The starting design is an antibody Fv modelled against bacterial translation initiation factor IF-1, which it engages mainly through its VH loops.

Target sequence: MAKEDCIEMQGTILETLPNTMFRVELENGHVVTAHISGKMRKNYIRILTGDKVTVEMTPYDLSKGRIIFRSR

Starting design: VH: QVQLVQSGAEVKKPGASVKVSCKGSGYNFKDHLVHWVRQAPGQRLEWIGEILPLFRKTKYNQKFKGRVTLTVDISASTAYMELSSLRSEDTAVYYCARLRLLGDVIAIDIWGQGTLVTVSS VL: DVVMTQSPLSLPVTPGEPASISCRSSQSLVRSNGSRALNWYLQKPGQSPQLLIYGASNRFSGVPDRFSGSGSGTDFTLKISRVEAEDVGVYYCMQTLENPFTFGQGTKVEIK

The predicted pose of the binder on its target:
């Protein structure tokens, strides 16, 4: 899967889920289940309900996403 | 259970337009790409384009540039392909299809039943 | 555009015998993550295509294990270990590396 096809959107963390997953509401109201990126995991970034995040999604399944950035 | 159901066969004259519908059921329609592919008699399958319903984002095979328009009605779980300025060589069976991620690759996993479009004088 | 070339284009087979179909691409179909952007479809007479193999070698759900796929780079193969009457139809390879997605010419498998 090429990164060139990815879609990035900002969203807000609605809740934490098991296995380091998160339910995220995107700026367009779409809700996605997302995991934290390996880069953010390696840097020990913690994600909490209410956090603003950037979610990367593949156009091939918009029900899932990857959190690649947490804004402060 | 997951299916794509297309509109019925069409007969058109050269220069006309055709609009084929494709209704998805049994899955979350807005979350997955809808692809359009055609097969002229005795010819290989030919990719026309795709639409991502949630964002109405389209990509087209440049061969059809300016003649094809892909749209969706999310509330009806229906995709549409409109092909204009029809020629006899556009006679084909037109398929809609769902493309999704399977493991780490993409594939079309569900095809509509096909819509025959015949262009004749 | 990526050109996909299948051989043979016609493949008459005696029931119970193996069949092998080749698909070659004009450029490598291997992505940077190692995945192979090559899928196989069967179009039975009077039907729409159905997915057989995705990612060069993975059988789709419900596909009998007599179907197998292999290959990498520019050369890919679909094998049917023992052809059955229900396997007749036209087999297509499809690349999903880049737009426009393209198909091979098709290989018509029929019982002789």
């Amino acid at each position: 899967m090429a990164k060139e096809d990815c879609i990035e959107m900002q969203g807000t963390i609605l809740e934490t889920l098991p296995n380091t997953m998160f339910r995220v509401e995107l700026e367009n109201g779409h809700v996605v289940t997302a995991h934290i990126s390996g880069k953010m995991r390696k840097n020990y970034i913690r994600i909490l309900t209410g956090d603003k995040v950037t979610v990367e999604m593949t156009p091939y399944d918009l029900s899932k996403g990857r959190i690649i950035f947490r804004s402060r | 259970q997951v299916q794509l159901v297309q509109s019925g066969a069409e007969v058109k004259k050269p220069g006309a337009s055709v609009k084929v519908s494709c209704k998805g059921s049994g899955y979350n329609f807005k979350d997955h790409l809808v692809h359009w592919v055609r097969q002229a008699p005795g010819q290989r399958l030919e990719w026309i384009g795709e639409i991502l319903p949630l964002f109405r984002k389209t990509k087209y095979n440049q061969k059809f540039k300016g003649r094809v328009t892909l749209t969706v009605d999310i509330s009806a779980s229906t995709a549409y392909m409109e092909l204009s300025s029809l020629r006899s060589e556009d006679t084909a069976v037109y398929y809609c299809a769902r493309l999704r991620l399977l493991g780490d690759v993409i594939a079309i996993d569900i095809w509509g039943q096909g819509t025959l479009v015949t262009v004749s004088s | 555009d990526v050109v996909m070339t299948q051989s043979p284009l016609s493949l008459p087979v005696t029931p119970g015998e193996p069949a092998s179909i080749s698909c070659r691409s004009s450029q490598s179909l291997v992505r940077s993550n190692g995945s192979r952007a090559l899928n196989w479809y069967l179009q039975k007479p009077g039907q729409s295509p159905q997915l057989l193999i995705y990612g060069a070698s993975n059988r789709f759900s419900g596909v009998p294990d007599r179907f197998s796929g292999s290959g990498s780079g520019t050369d890919f193969t679909l094998k049917i270990s023992r052809v059955e009457a229900e396997d007749v139809g036209v087999y297509y390879c499809m690349q999903t590396l880049e737009n426009p997605f393209t198909f091979g010419q098709g290989t018509k498998v029929e019982i002789k």

Numbering is sequential along each chain, and binder residues are marked VH or VL. The interface centres on the target loop from Pro59 to Leu62. VH Leu33, Leu99 and Ile106 surround target Tyr60, while VH Asp31, Leu52, Leu54 and Phe55 gather around target Leu62. VH Lys59 forms a salt bridge with target Asp5, and VL Arg31 rests against target Met1. All structures and binding outcomes described here are computational estimates, and none has been measured.

## VH L99R

Carrying VH L99R, the binder is predicted to bind far worse than the starting design, which remains the incumbent. VH Leu99 in CDR-H3 lies against target Tyr60, and with arginine there the complex cannot be placed reliably. A long, charged side chain probably suits this nonpolar contact poorly.

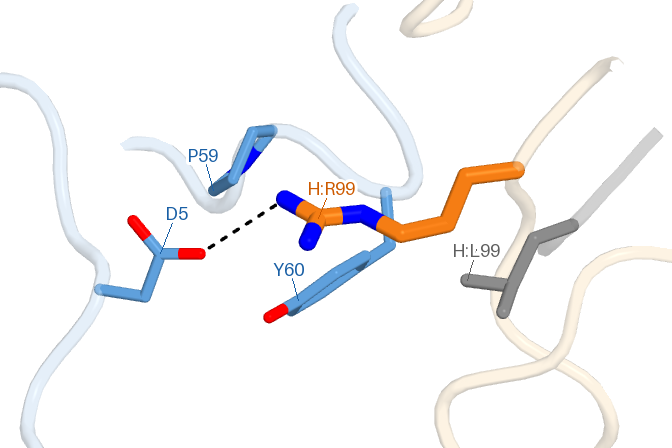
VH L99R is shown near target Asp5, Pro59 and Tyr60, with the old side chain gray, the new one orange and target residues blue. Here and below, any dashes link polar atoms that lie close in one sampled model; only those that persist from model to model count as bonds in the text.

## VH L33V, L52T and I106V

Given VH L33V, L52T and I106V, the variant is expected to fall far short of the incumbent in binding. The original residues, one in each VH loop, together cover target Met1, Pro59, Tyr60 and Leu62. No dependable binding mode emerges once all three are shortened, suggesting lost packing, though no single mutation can be blamed.

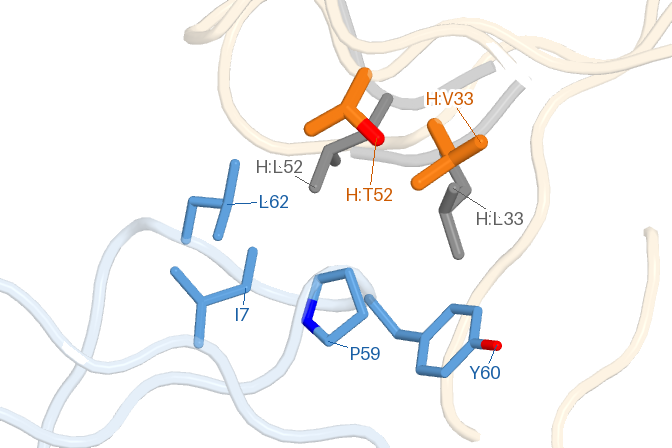
VH L33V and L52T are shown with target Ile7, Pro59, Tyr60 and Leu62.

## VH D31L

Once VH D31L is made, the predicted interaction with the target is strengthened. The CDR-H1 leucine still touches target Leu62, but the backbone hydrogen bond to that residue disappears, as does the bond from VH Lys30 to target His30. These contacts do not explain the gain, which may come from removing a charge beside a nonpolar residue. The variant becomes the incumbent.

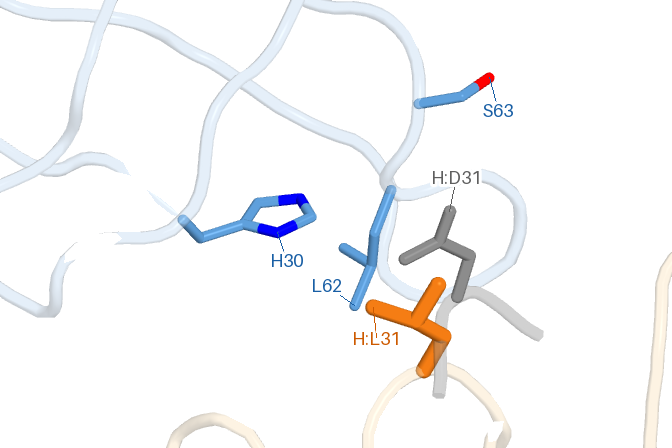
VH D31L is shown with target His30, Leu62 and Ser63.

## VH L52V, L54S and F55N

The modelled grip of the variant with VH L52V, L54S and F55N loosens sharply. In the incumbent, these CDR-H2 residues cover target Ile7, Met9, His30, Met57, Pro59 and Leu62. Their smaller, mostly polar replacements yield no reliable complex, plausibly because together they leave this largely hydrophobic surface without a partner.

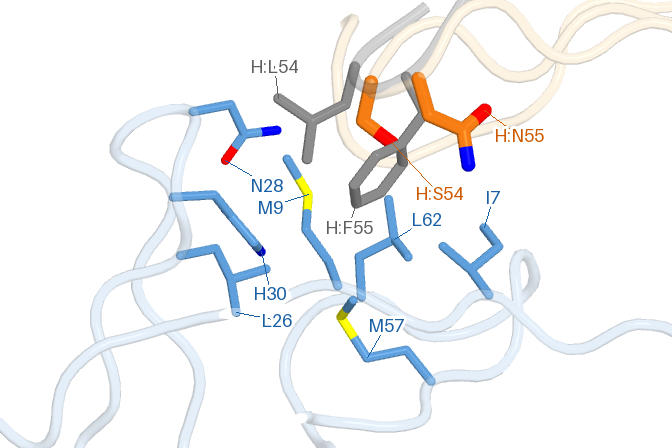
VH F55N and L54S are laid onto the earlier design's pose, beside target Ile7, Met9, Leu26, Asn28, His30, Met57 and Leu62.

## VL R31F

Carrying VL R31F, the binder is predicted to bind much like the incumbent. The CDR-L1 arginine lies against target Met1 and hydrogen-bonds to its backbone. Phenylalanine keeps only the packing, which suggests that the bond contributes little. The mutation is not retained.

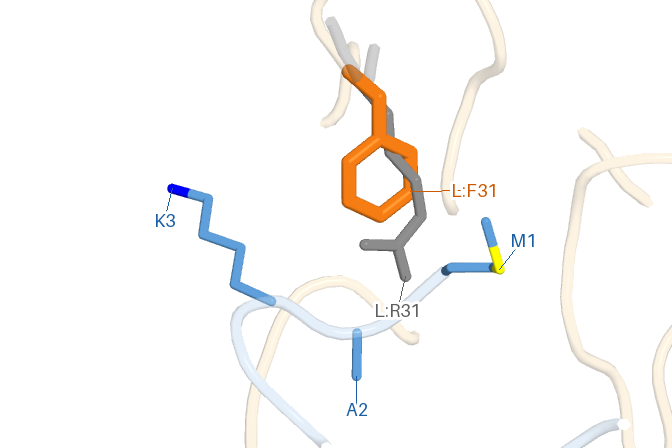
VL R31F is shown with target Met1, Ala2 and Lys3.

## VL R31K, N33D and E98Q

Given VL R31K, N33D and E98Q, the variant is expected to roughly equal the incumbent in binding. VL Lys31 gives up target Met1, VL Gln98 loses a salt bridge to target Lys3, and VL position 33 has no lasting contact before or after. The lost contacts appear dispensable here, and the incumbent stands.

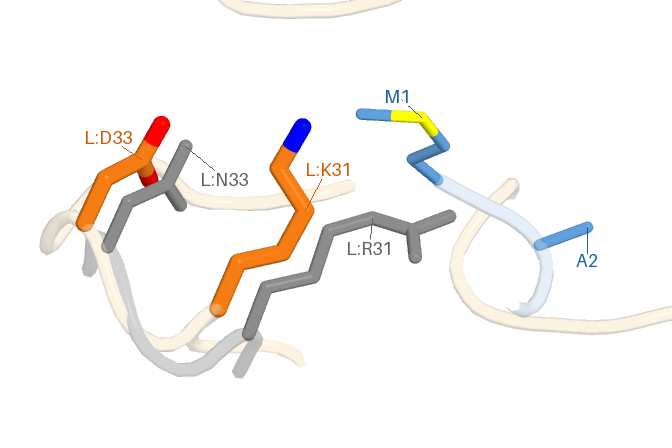
VL R31K and N33D are shown with target Met1 and Ala2.

## VH L31D and L99I with VL S35N

Once VH L31D, VH L99I and VL S35N are made, the computed interaction is undermined. VH Asp31 only grazes target His30 and Leu62, VH Ile99 keeps the contact with target Tyr60, and VL position 35 stays unengaged. Elsewhere, VH Leu33 gains target Pro59, while VH Ile106 and VL Arg31 stop packing against target Met1. The restored aspartate is a likely contributor, since it reverses an earlier gain, but the other mutations may also matter.

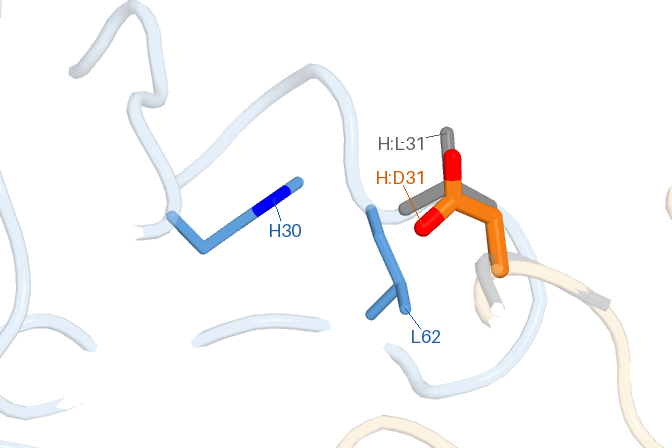
VH L31D is shown with target His30 and Leu62.

## VH K57R

The predicted grip of the VH K57R variant tightens. Where the CDR-H2 lysine leans on target Ile7, arginine meets target Pro59 and forms a salt bridge with target Asp5. Its broad guanidinium group pairs well with a carboxylate, apparently outweighing the closer approach of the negatively charged VH Glu50 to the same aspartate. The mutation joins VH D31L in the incumbent.

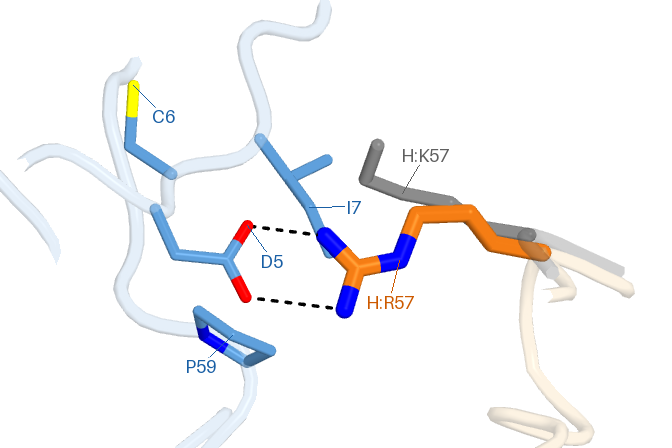
VH K57R is shown with target Asp5, Cys6, Ile7 and Pro59.

## VH F55Y

Carrying VH F55Y, the binder is predicted to bind far worse than the incumbent. Tyrosine keeps target Ile7 and Leu62 and hydrogen-bonds to target Asn28, but loses target Met9. The VH Arg57 salt bridge and the contact of VH Leu101 with target Met1 also vanish, and new CDR-H1 contacts do not compensate. Accommodating a hydroxyl at this hydrophobic patch may shift the wider interface.

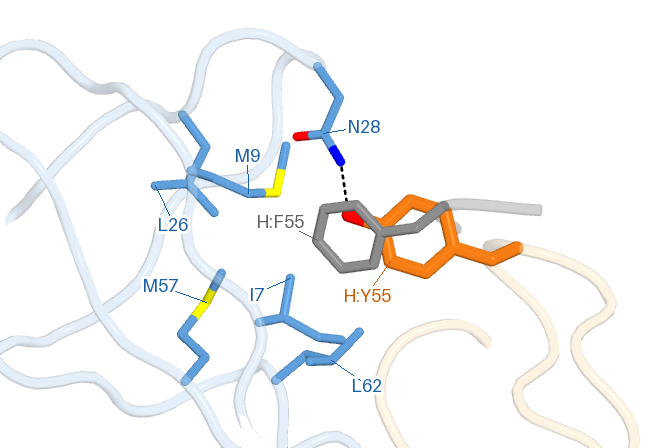
VH F55Y is shown with target Ile7, Met9, Leu26, Asn28, Met57 and Leu62.

## VH L31S

Given VH L31S, the variant is expected to bind about as well as the incumbent. Serine scarcely reaches target Leu62, so the earlier gain at this position probably owes more to removing aspartate than to packing by leucine. The incumbent keeps VH Leu31.

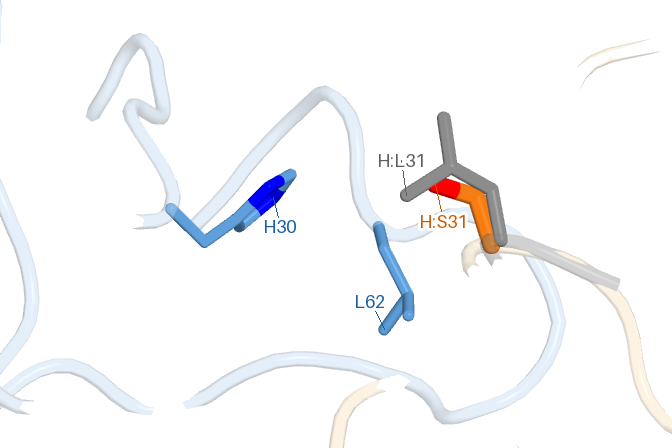
VH L31S is shown with target His30 and Leu62.

## VL R31S

Once VL R31S is made, the predicted interaction is preserved at about the incumbent's strength. Serine loses the hydrogen bond to target Met1 and merely brushes that residue, again implying that the arginine adds little. The mutation is not adopted.

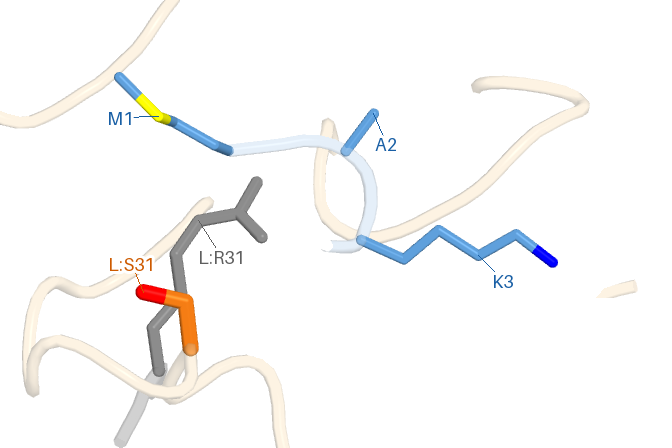
VL R31S is shown with target Met1, Ala2 and Lys3.

## VH N28D

The modelled grip of the VH N28D variant neither tightens nor loosens appreciably. Neither side chain at this CDR-H1 position holds a contact with the target, so the new charge is probably too distant to matter. The incumbent is unchanged.

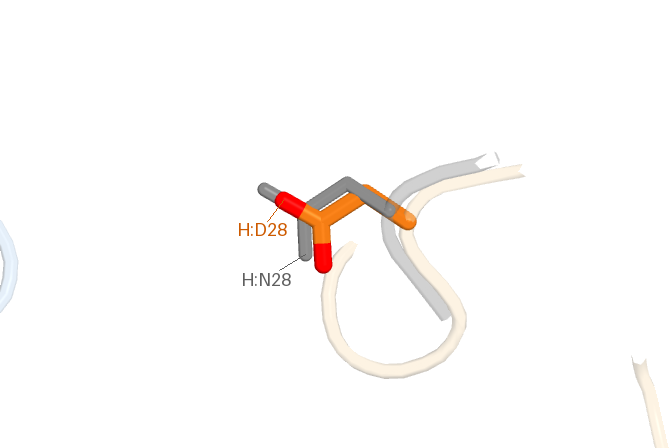
VH N28D is shown with no target residue close enough to draw.

## VH L101Y with VL R31F and N33D

Carrying VH L101Y, VL R31F and VL N33D, the binder is predicted to bind better than the incumbent, and replaces it. In CDR-H3, VH Tyr101 exchanges the leucine's contact with target Met1 for target Lys3 and Tyr60. VL Phe31 lacks the arginine's hydrogen bond but lies against target Met1 and Lys3, and VL Asp33, at a previously idle position, forms a salt bridge with that lysine.

Target Lys3 also gains hydrogen bonds from VH Asp104 and VL Ser35. VL Leu97 picks up target Met1 as VH Ile106 releases it, and VH Arg57 leaves target Pro59. Aromatic rings along the lysine and a carboxylate at its tip plausibly account for the gain. No mutation earns sole credit, because VH L101Y is not tested alone and the VL mutations, seen earlier in neutral variants, may act differently beside it.

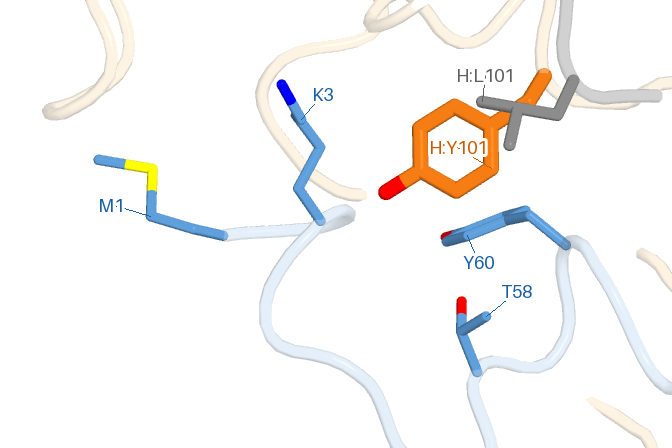
VH L101Y is shown with target Met1, Lys3, Thr58 and Tyr60.

## VH L54H, F55R and R57M

Given VH L54H, F55R and R57M, the variant is expected to fall far short of the incumbent in binding. The original residues cover target Ile7, Met9, His30, Met57 and Leu62 and pair with target Asp5, whereas the variant has no credible docked arrangement. Polar groups on the hydrophobic patch and the loss of a salt-bridging charge could both contribute.

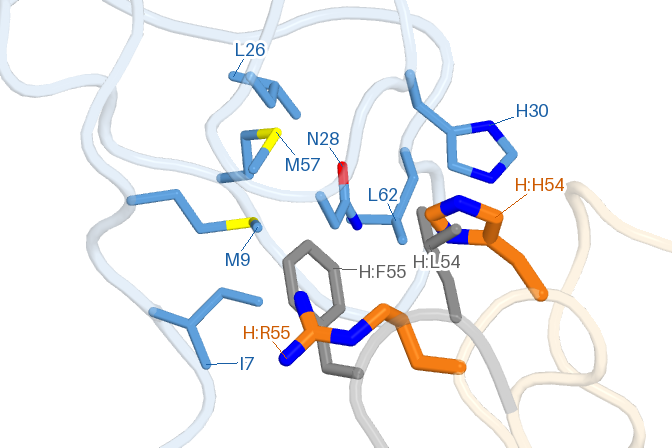
VH F55R and L54H are shown with target Ile7, Met9, Leu26, Asn28, His30, Met57 and Leu62.

## VH F55E

Once VH F55E is made, the computed interaction is severely undermined. The phenylalanine nestles among target Ile7, Met9, Met57 and Leu62, and glutamate alone is enough to leave the binding mode uncertain. Like the tyrosine result, this points to a site that needs a nonpolar side chain.

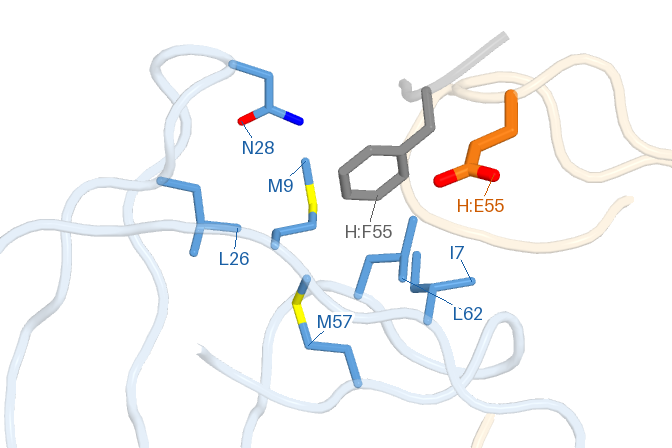
VH F55E is shown with target Ile7, Met9, Leu26, Asn28, Met57 and Leu62.

## The resulting design

The best design carries VH D31L, K57R and L101Y with VL R31F and N33D. It is predicted to bind far better than the starting design, with moderate confidence in the modelled interface.

Final design: VH: QVQLVQSGAEVKKPGASVKVSCKGSGYNFKLHLVHWVRQAPGQRLEWIGEILPLFRRTKYNQKFKGRVTLTVDISASTAYMELSSLRSEDTAVYYCARLRYLGDVIAIDIWGQGTLVTVSS VL: DVVMTQSPLSLPVTPGEPASISCRSSQSLVFSDGSRALNWYLQKPGQSPQLLIYGASNRFSGVPDRFSGSGSGTDFTLKISRVEAEDVGVYYCMQTLENPFTFGQGTKVEIK

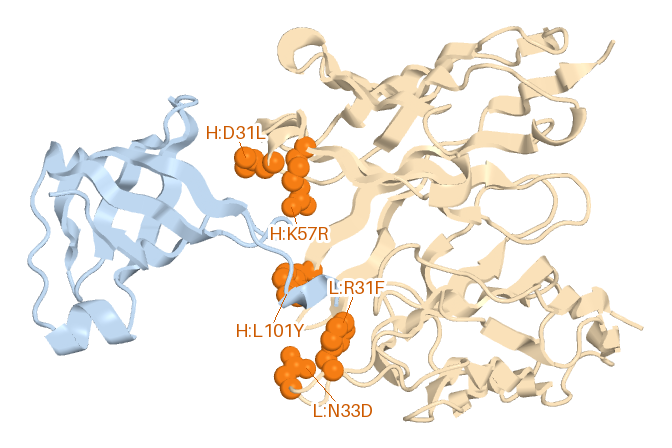
The final complex is shown with the target pale blue, the binder pale orange and the side chains that differ from the start as orange spheres.

The predictions favor a hydrophobic core, with VH Phe55 on target Ile7, Met9, Met57 and Leu62, and VH Leu33, Leu52, Leu54, Leu99 and Ile106 around target Pro59, Tyr60 and Leu62. At the edges they favor complementary charges: VH Arg57 and Lys59 at target Asp5, and VL Asp33, together with aromatic VH Tyr101 and VL Phe31, at target Lys3. VH position 31 does better with leucine or serine than with aspartate. They disfavor a charge or even an added hydroxyl at VH position 55, arginine at VH position 99, and shrinking several core side chains at once.